Designing an antibody Fv against a YolD-like protein

The target is a YolD-like family protein from Staphylococcus pseudintermedius: MPEQYEMIKQYEENQNKIDKPLLSEEQIQDVNQKLQYVVYNNIYITVKYWRNGYMHTIKGYIKTIDELNQEIQLTNERSTDSIWLPFDCLYDIKI

The starting Fv, numbered sequentially along each chain, is: VH: QVQLVQSGAEVKKPGASVKVSCKAFGYTFTKYYIHWVRQAPGQGLEWVGWINPSSGKTNYAQKFQGRVTMTRDTSISTAYMELSRLRSDDTAVYYCARAHVFLLTLDIWGQGTMVTVSS VL: DIQMTQSPSSVSASVGDRVTIACRASESIGLSLNWYQQRPGKAPQLLIYAAFLLRSGVPSRFSGSGSGTDFTLTINSLQPEDFATYYCQQVNLDTSTFGGGTKLEIK

This is the structural model for those sequences.
Amino acid sequence: MPEQYEMIKQYEENQNKIDKPLLSEEQIQDVNQKLQYVVYNNIYITVKYWRNGYMHTIKGYIKTIDELNQEIQLTNERSTDSIWLPFDCLYDIKI
Amino acid sequence: QVQLVQSGAEVKKPGASVKVSCKAFGYTFTKYYIHWVRQAPGQGLEWVGWINPSSGKTNYAQKFQGRVTMTRDTSISTAYMELSRLRSDDTAVYYCARAHVFLLTLDIWGQGTMVTVSS
Amino acid sequence: DIQMTQSPSSVSASVGDRVTIACRASESIGLSLNWYQQRPGKAPQLLIYAAFLLRSGVPSRFSGSGSGTDFTLTINSLQPEDFATYYCQQVNLDTSTFGGGTKLEIK
């Protein structure tokens, strides 16, 4: 039964989810300072972030910092696609 | 509409204390720090300190250590700054402003509270 | 404690002029510098954060530059509403320091 299989799969996926990591204020400022530096210098970076219960890693350039909506826009190397990441989901930036 | 509304003007004598309030509207009060900044007549801006409304943690400029106390009441989304042992050079407009913990910008300011200290 | 020195303390200019205001920190602060505009009788308003990033709604004639110790605010085509006092601010998690301000007056 496809419906039963999907329910079991959903249950297993939910059991593996983690809560959003809580960063200290110092860790938050480290991410913010790296973000500013990277935008200033237009550096290709690796971002580690939390979404929907999982930690993710993505590479790109920061195209936009949206201070009103409190999120960043990352674009891939060829600028053919982008993703929006809320500030509070950012875990680390590697240069 | 996001705004900060401060209490009215105060006239005090040297040696007294003053307590200024700053009520937040239109946003989640505990998600932003509150900074206090003063400006003497005809002078520049001077940072007094901040409070984290979530924890109640504070930090004060060294100049004000021992004379300033910042508090808050989260049930009414209000921050307070109390300055004791007032002297004439404490005459200033006192502003509250909110700061996002990530950006550290003072993006919304209160209208200011004039505190006059005269004998 | 970090000292912030602004120059000039005042400047007279005409509508349409290009104006440059300088801010210097006593030690390196990276990009951790904000610019504020204060019109007479009003509270300050944020213009620029992280030394070079414009707040949403700020006209593009405003720009910020610099890093480390030396920072500049530039207004490329001065408008009547730009006559105000401008402040730089060093900020970190613990403390903050404002520059002394630069008053921009109509010539």
């Amino acid at each position: 039964m496809p419906e039963q299989y999907e329910m079991i799969k959903q249950y297993e996926e939910n059991q593996n989810k983690i809560d959003k990591p809580l960063l200290s204020e110092e860790q938050i400022q480290d991410v913010n300072q790296k973000l500013q530096y990277v935008v200033y210098n237009n550096i290709y970076i690796t971002v580690k972030y939390w979404r929907n219960g999982y930690m993710h890693t993505i590479k790109g350039y920061i195209k936009t910092i949206d201070e009103l909506n409190q999120e960043i826009q990352l674009t891939n190397e060829r600028s053919t696609d982008s993703i929006w990441l809320p500030f509070d989901c950012l875990y680390d930036i590697k240069i | 509409q996001v705004q900060l509304v401060q209490s009215g003007a105060e006239v005090k004598k040297p040696g007294a204390s003053v307590k200024v309030s700053c009520k937040a509207f239109g946003y989640t009060f505990t998600k932003y720090y509150i900074h206090w900044v003063r400006q003497a007549p005809g002078q520049g801006l001077e940072w007094v300190g901040w409070i984290n409304p979530s924890s109640g943690k504070t930090n004060y400029a060294q100049k004000f250590q021992g004379r300033v106390t910042m508090t808050r009441d989260t049930s009414i989304s209000t921050a307070y700054m109390e300055l004791s042992r007032l002297r004439s050079d404490d005459t200033a407009v006192y502003y509250c402003a909110r700061a996002h913990v990530f950006l550290l910008t003072l993006d919304i300011w209160g209208q200011g509270t004039m505190v006059t200290v005269s004998s | 404690d970090i000292q912030m020195t602004q120059s000039p303390s005042s400047v007279s200019a005409s509508v349409g002029d290009r104006v440059t205001i300088a801010c210097r920190a006593s030690e390196s602060i990276g990009l951790s510098l904000n610019w504020y505009q204060q019109r007479p009788g009003k509270a300050p308003q944020l213009l620029i954060y992280a030394a070079f990033l414009l707040r949403s709604g700020v006209p593009s004639r405003f720009s910020g530059s610099g890093s480390g110790t030396d920072f500049t605010l530039t207004i490329n085509s001065l408008q009547p509403e730009d006559f105000a006092t401008y402040y730089c601010q060093q900020v970190n998690l613990d403390t903050s320091t404002f520059g002394g301000g630069t008053k921009l007056e109509i010539k």

However plausible, all structures and binding effects here are computed, not measured.

The first design makes heavy-chain S54E, V101T and L106I. Of the old residues, only Val101 holds the target, through a backbone hydrogen bond to target Gln29. With these in place, predicted binding is about the same, so the starting design remains the current lead. The backbone of Thr101 bonds to target Asn32 instead, and threonine, shaped much like valine, probably fits the same space.

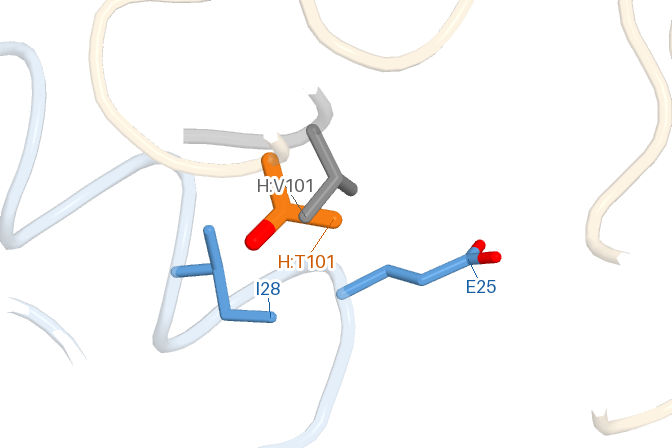
Heavy-chain V101T by target Glu25 and Ile28, with the old side chain gray, the new orange and the target blue. Here and below, any dashes link polar atoms that lie close in one sampled model; the text goes by what most predictions agree on, which may be fewer bonds.

Light-chain F52H, L53V and R55S replace a phenylalanine lying against target Val39 and Tyr40, a leucine grazing Val39 and Ile65, and an arginine against Glu67. The binder likely ranks far below the current lead. No reliable complex emerges, perhaps because the smaller side chains cover these surfaces poorly.

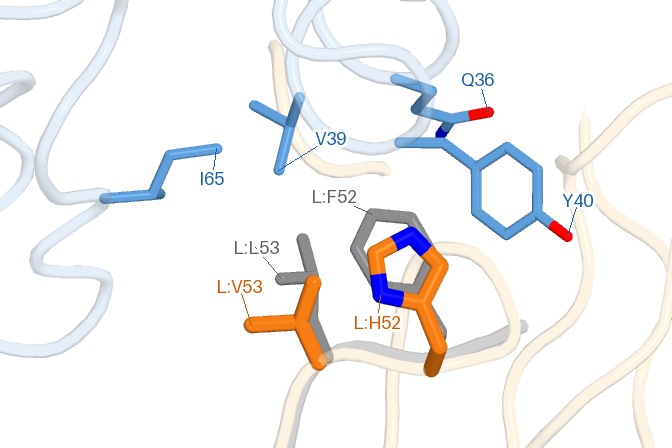
Light-chain F52H and L53V by target Val39, Tyr40 and Ile65.

Next come light-chain L31V, A50Q and L54Q. Leu31 meets target Gln36 and Tyr40, Ala50 meets Gln36, and Leu54 brushes Glu67. This variant seems, by prediction, to bind much less strongly than the current lead. Its placement is uncertain, but glutamine may crowd a space that suits alanine.

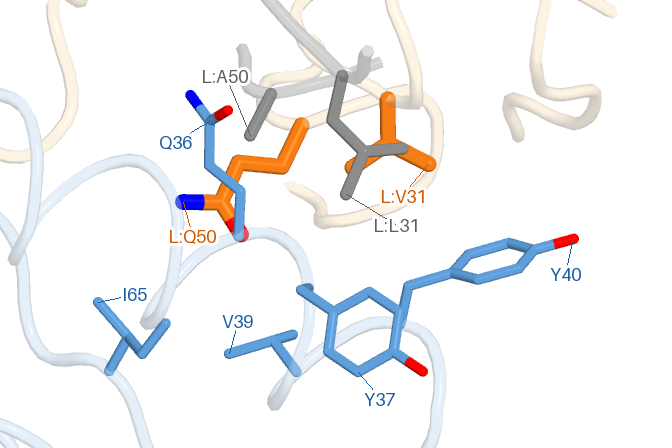
Light-chain L31V and A50Q by target Gln36 and Tyr40.

Heavy-chain S54D and H100K join light-chain I29V. Only His100 has a steady partner, hydrogen-bonding to and resting on target Gln70. With these substitutions, predicted binding is worse. Lys100 forms a salt bridge with target Glu67 and bonds to the backbone of Glu67 and Leu68, while heavy-chain Phe102 loses target Asn32 and Leu35. The new polar bonds may not repay the cost of confining a long, charged side chain.

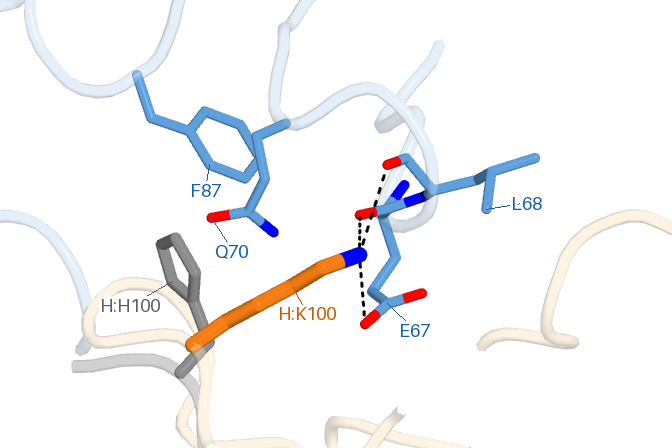
Heavy-chain H100K by target Glu67, Leu68 and Gln70.

Heavy-chain Y33R accompanies light-chain F52N and L93T. Tyr33 hydrogen-bonds to target Glu25, Phe52 covers Val39 and Tyr40, and Leu93 lies along Glu25, Glu26 and Gln29. The binder likely falls far below the current lead. It finds no dependable pose, possibly because two hydrophobic contact residues become small and polar.

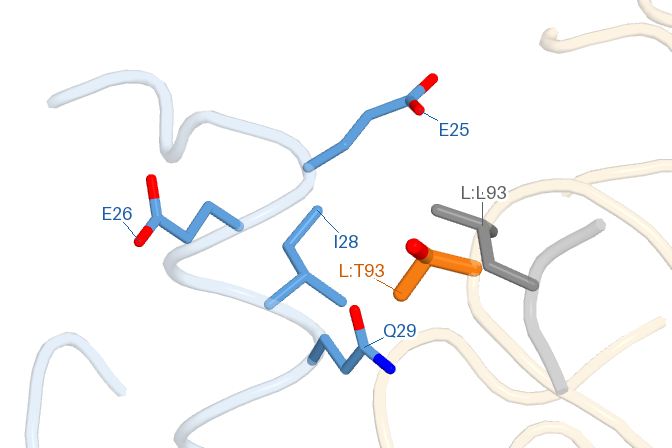
Light-chain L93T by target Glu25, Glu26 and Gln29.

Light-chain A50T, L53V and R55T alter the alanine beside target Gln36, the leucine skimming Val39 and Ile65, and the arginine on Glu67. Modelled binding is much weaker than for the current lead. No clear binding mode appears; short, branched side chains may fit this loop badly.

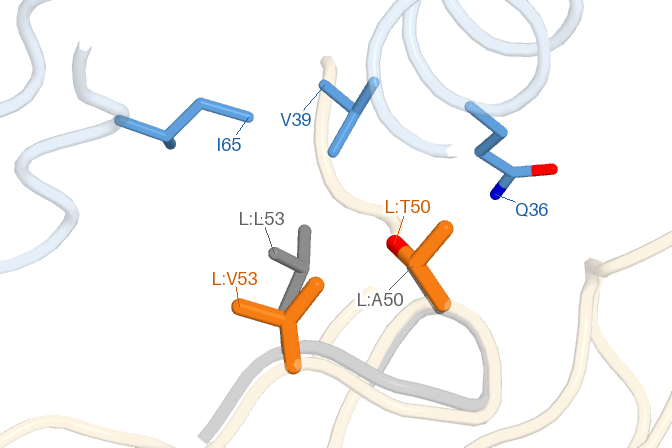
Light-chain A50T and L53V by target Gln36, Val39 and Ile65.

Heavy-chain H100S and T105I come with light-chain D94K. His100 bonds to target Gln70, while the other two lack steady partners. With these in place, predicted binding is far better, and this design becomes the current lead. Ser100 only grazes Gln70, Ile105 rests against target Glu67, and heavy-chain Lys31 gains a salt bridge to target Asp88. Lys94 makes no steady contact, though its charge may suit this acidic surface. Less crowding and added packing could also help, but no substitution is isolated.

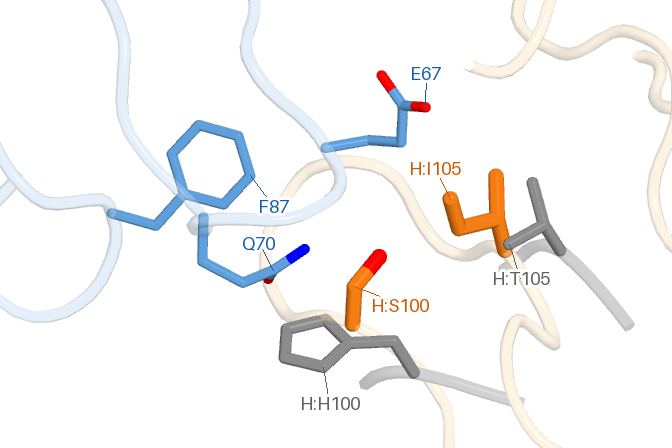
Heavy-chain H100S and T105I by target Glu67, Gln70 and Phe87.

Heavy-chain F102A is combined with light-chain Y49W and F52R. Phe102 nestles among target Leu23, Ile28, Val31, Phe87 and Leu90; Tyr49 meets target Ile65 and Glu67, and Phe52 covers Val39 and Tyr40. The binder likely ranks far below the current lead. No trustworthy pose results. Alanine probably leaves the hydrophobic patch unfilled, though either light-chain change could also hurt.

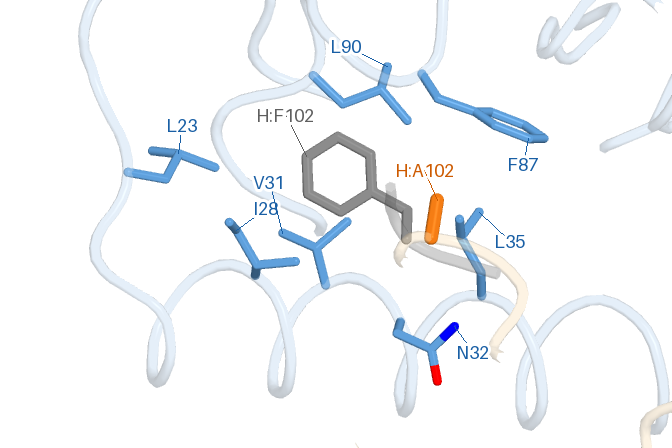
Heavy-chain F102A by target Leu23, Ile28, Val31, Phe87 and Leu90.

Heavy-chain S100T joins light-chain L31D and L93H. Ser100 brushes target Gln70, Leu31 meets Gln36 and Tyr40, and Leu93 touches Glu25, Ile28 and Gln29. This variant is expected to bind much less strongly than the current lead. Its pose is unresolved, and trading both leucines for polar residues may remove useful packing.

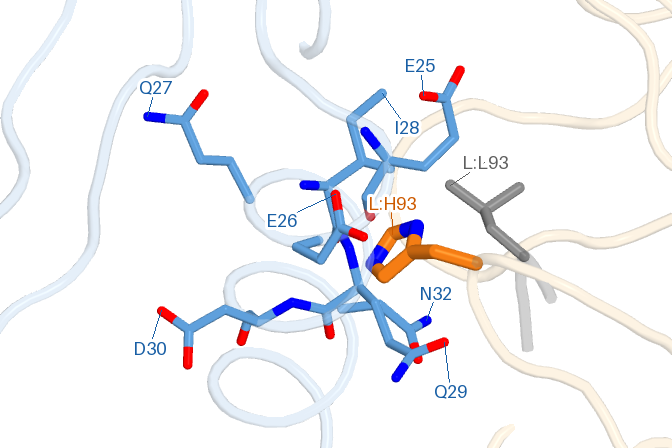
Light-chain L93H, laid onto the earlier pose, by target Glu25, Ile28 and Gln29.

Heavy-chain L103G and I105L and light-chain R55Q all replace neighbors of target Glu67, with Leu103 also reaching target Ile65 and Phe87. With these substitutions, predicted binding is far worse. No convincing complex forms; glycine removes a hydrophobic side chain and may loosen the loop.

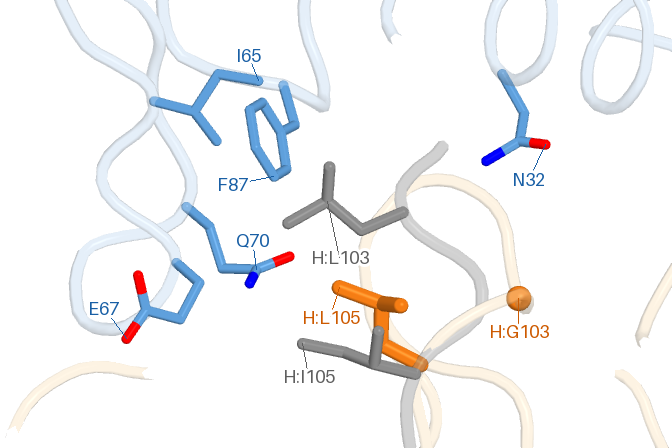
Heavy-chain L103G and I105L, laid onto the earlier pose, by target Ile65, Glu67 and Phe87.

Heavy-chain S54E and L106I return, now with light-chain S32N. Only Ser32 has a steady contact, a hydrogen bond to target Gln36. The binder likely ranks above the current lead, and takes its place. The new asparagine keeps that bond, Glu54 and Ile106 remain without partners, and heavy-chain Ser100 and Val101 gain hydrogen bonds to target Gln70 and Asn32. The heavy-chain pair appeared earlier without a gain, which hints at S32N, but the backgrounds differ.

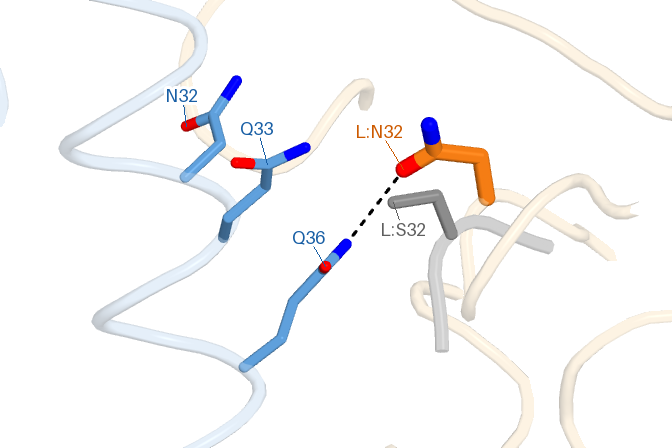
Light-chain S32N by target Asn32, Gln33 and Gln36.

Heavy-chain F102R comes with light-chain L31I and Y49N. Phe102 now lies on target Ile28, Phe87 and Asp88, Leu31 on Gln36, and Tyr49 on Ile65 and Glu67. Computed binding is much weaker than for the current lead. The binder cannot be placed reliably, plausibly because two aromatic rings are lost and a charge faces a largely hydrophobic patch.

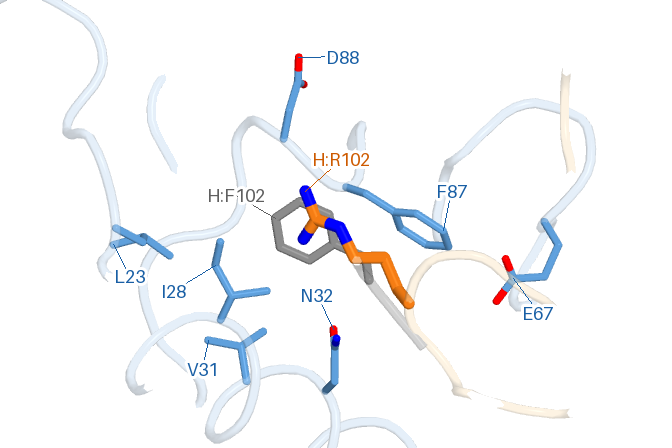
Heavy-chain F102R by target Ile28, Phe87 and Asp88.

Heavy-chain V101W joins light-chain L31Y and N32T. Val101 touches target Ile28 and bonds through its backbone to target Asn32; both light-chain residues meet target Gln36. With these in place, predicted binding is about the same, and the current lead stays. Trp101 spreads over target Leu23, Ile28, Val31, Phe87 and Leu90, and Tyr31 adds target Tyr40. However, Thr32 loses the Gln36 bond and heavy-chain Phe102 loses target Ile28 and Asp88, so gains and losses may cancel.

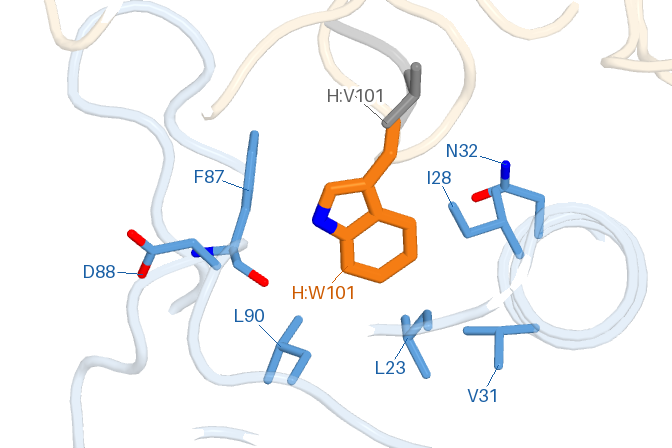
Heavy-chain V101W by target Leu23, Ile28, Val31, Phe87 and Leu90.

Among heavy-chain A99F and V101E and light-chain N92S, only V101E alters a steady contact residue, the valine at target Ile28 and Asn32. The binder likely sits far below the current lead. No pose is credible. Glutamate may be unwelcome beside hydrophobic Ile28, or the bulky phenylalanine may distort the loop.

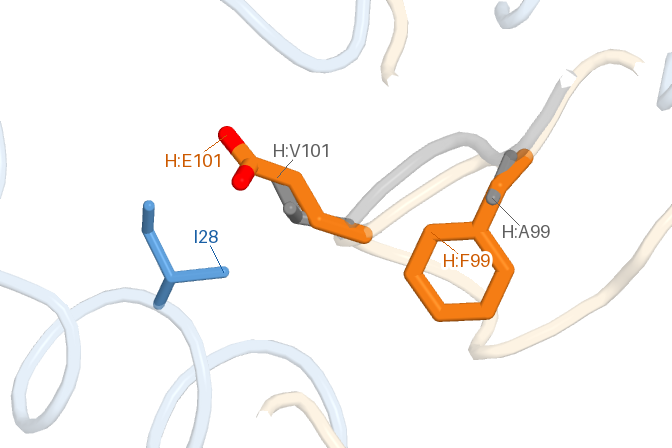
Heavy-chain V101E and A99F by target Ile28.

Heavy-chain V101L, I105T and D107K change that same valine, the isoleucine on target Glu67, and an aspartate grazing Glu67. This variant is predicted to bind much less strongly than the current lead. Lys107 gains a salt bridge to Glu67, which Thr105 still touches, but Leu101 leaves target Ile28 and light-chain Lys94 loses a salt bridge to target Glu25. Those losses may outweigh the new charge pair.

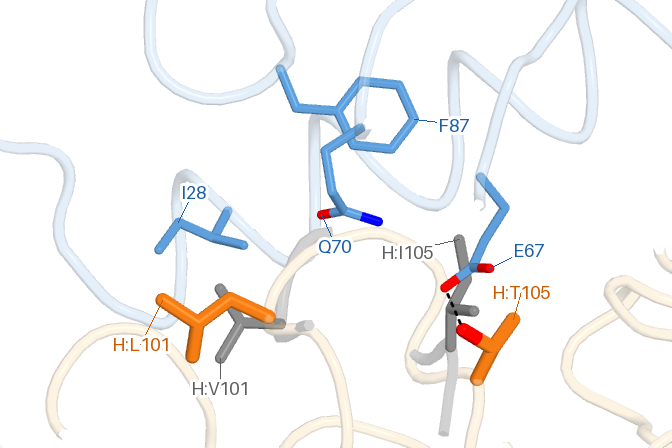
Heavy-chain V101L and I105T by target Ile28 and Glu67.

Heavy-chain K57Y and V101S accompany light-chain A50K. Lys57 forms a salt bridge with target Glu25, Val101 meets Ile28, and Ala50 skims Gln36. With these substitutions, expected binding is far worse. The pose is undetermined, but tyrosine cannot keep the salt bridge, and lysine may be too large for position 50.

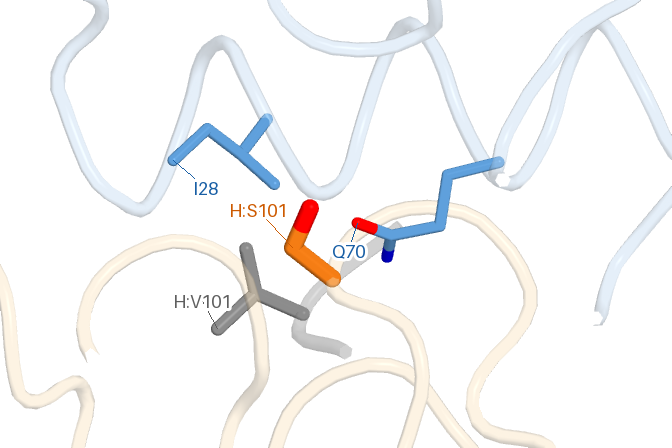
Heavy-chain V101S by target Ile28 and Gln70.

Heavy-chain S100R joins light-chain R55G and L93H. Ser100 bonds to target Gln70, Arg55 rests on Glu67, and Leu93 spans Glu25, Ile28 and Gln29. The binder likely ranks far below the current lead. Arg100 touches Gln70 without the hydrogen bond, Gly55 hardly reaches Glu67, and His93 keeps only Gln29, to which it hydrogen-bonds. Thinner contact at all three sites probably contributes.

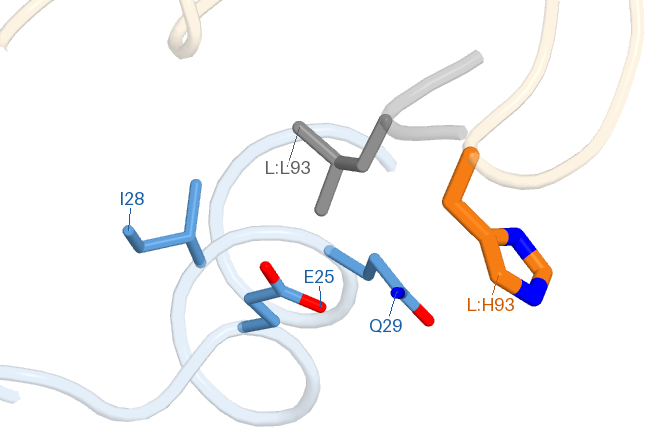
Light-chain L93H by target Glu25, Ile28 and Gln29.

Heavy-chain V101N comes with light-chain R55N and S56K. Val101 meets target Ile28, Arg55 lies on Glu67, and Ser56 hydrogen-bonds to Glu67 and touches Leu68. Modelled binding is much weaker than for the current lead. No reliable pose remains, perhaps because the hold on Glu67 is disrupted.

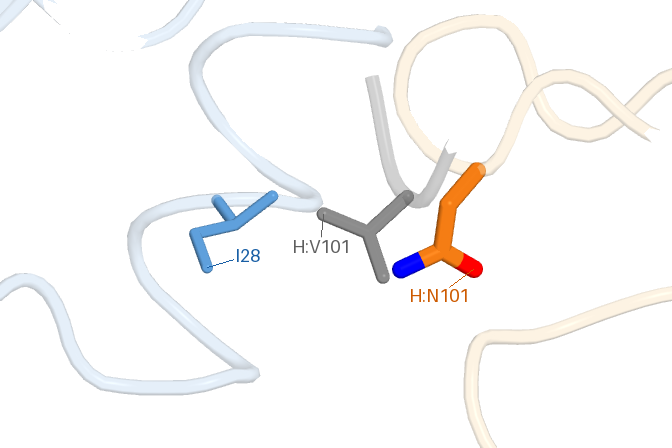
Heavy-chain V101N by target Ile28.

The best design overall carries heavy-chain S54E, H100S, T105I and L106I with light-chain S32N and D94K. Its interface is confidently modelled, and it is predicted to bind far better than the start.

Its sequence is: VH: QVQLVQSGAEVKKPGASVKVSCKAFGYTFTKYYIHWVRQAPGQGLEWVGWINPESGKTNYAQKFQGRVTMTRDTSISTAYMELSRLRSDDTAVYYCARASVFLLIIDIWGQGTMVTVSS VL: DIQMTQSPSSVSASVGDRVTIACRASESIGLNLNWYQQRPGKAPQLLIYAAFLLRSGVPSRFSGSGSGTDFTLTINSLQPEDFATYYCQQVNLKTSTFGGGTKLEIK

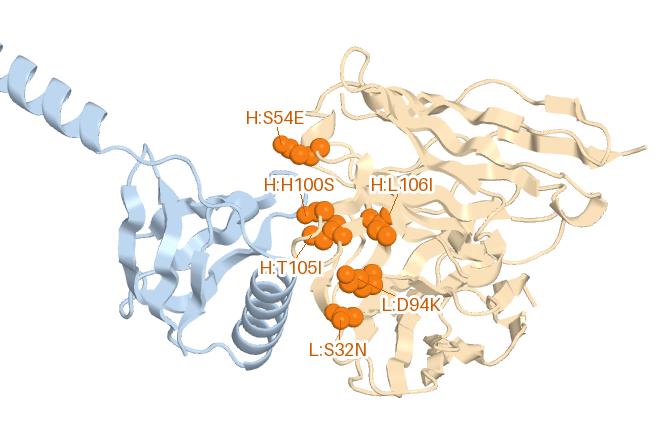
The final complex, target pale blue and binder pale orange, with substituted side chains as orange spheres.

The predictions favor a hydrophobic heavy-chain CDR3: Val101 and an aromatic Phe102 at the target's Ile28 and Phe87 patch, Leu103 at target Leu35 and Ile65, and Ile105 against target Glu67. From the light chain they favor aromatic Tyr49 on target Ile65 and Phe52 on target Val39 and Tyr40, Arg55 and Ser56 around target Glu67, and large, mostly nonpolar residues at 31 and 93. Polar partners complete the site, with a small heavy-chain Ser100 for target Gln70, light-chain Asn32 for target Gln36, and heavy-chain Lys57 and light-chain Lys94 for target Glu25.

They disfavor replacing those aromatics or light-chain Arg55, enlarging light-chain Ala50, and putting long, positive residues at heavy-chain 100. Heavy-chain 101 tolerates threonine or tryptophan, whereas designs with glutamate, serine, asparagine or even leucine there fare badly. An added salt bridge does not ensure better predicted binding, and because the substitutions come in groups, each single-position preference remains an inference.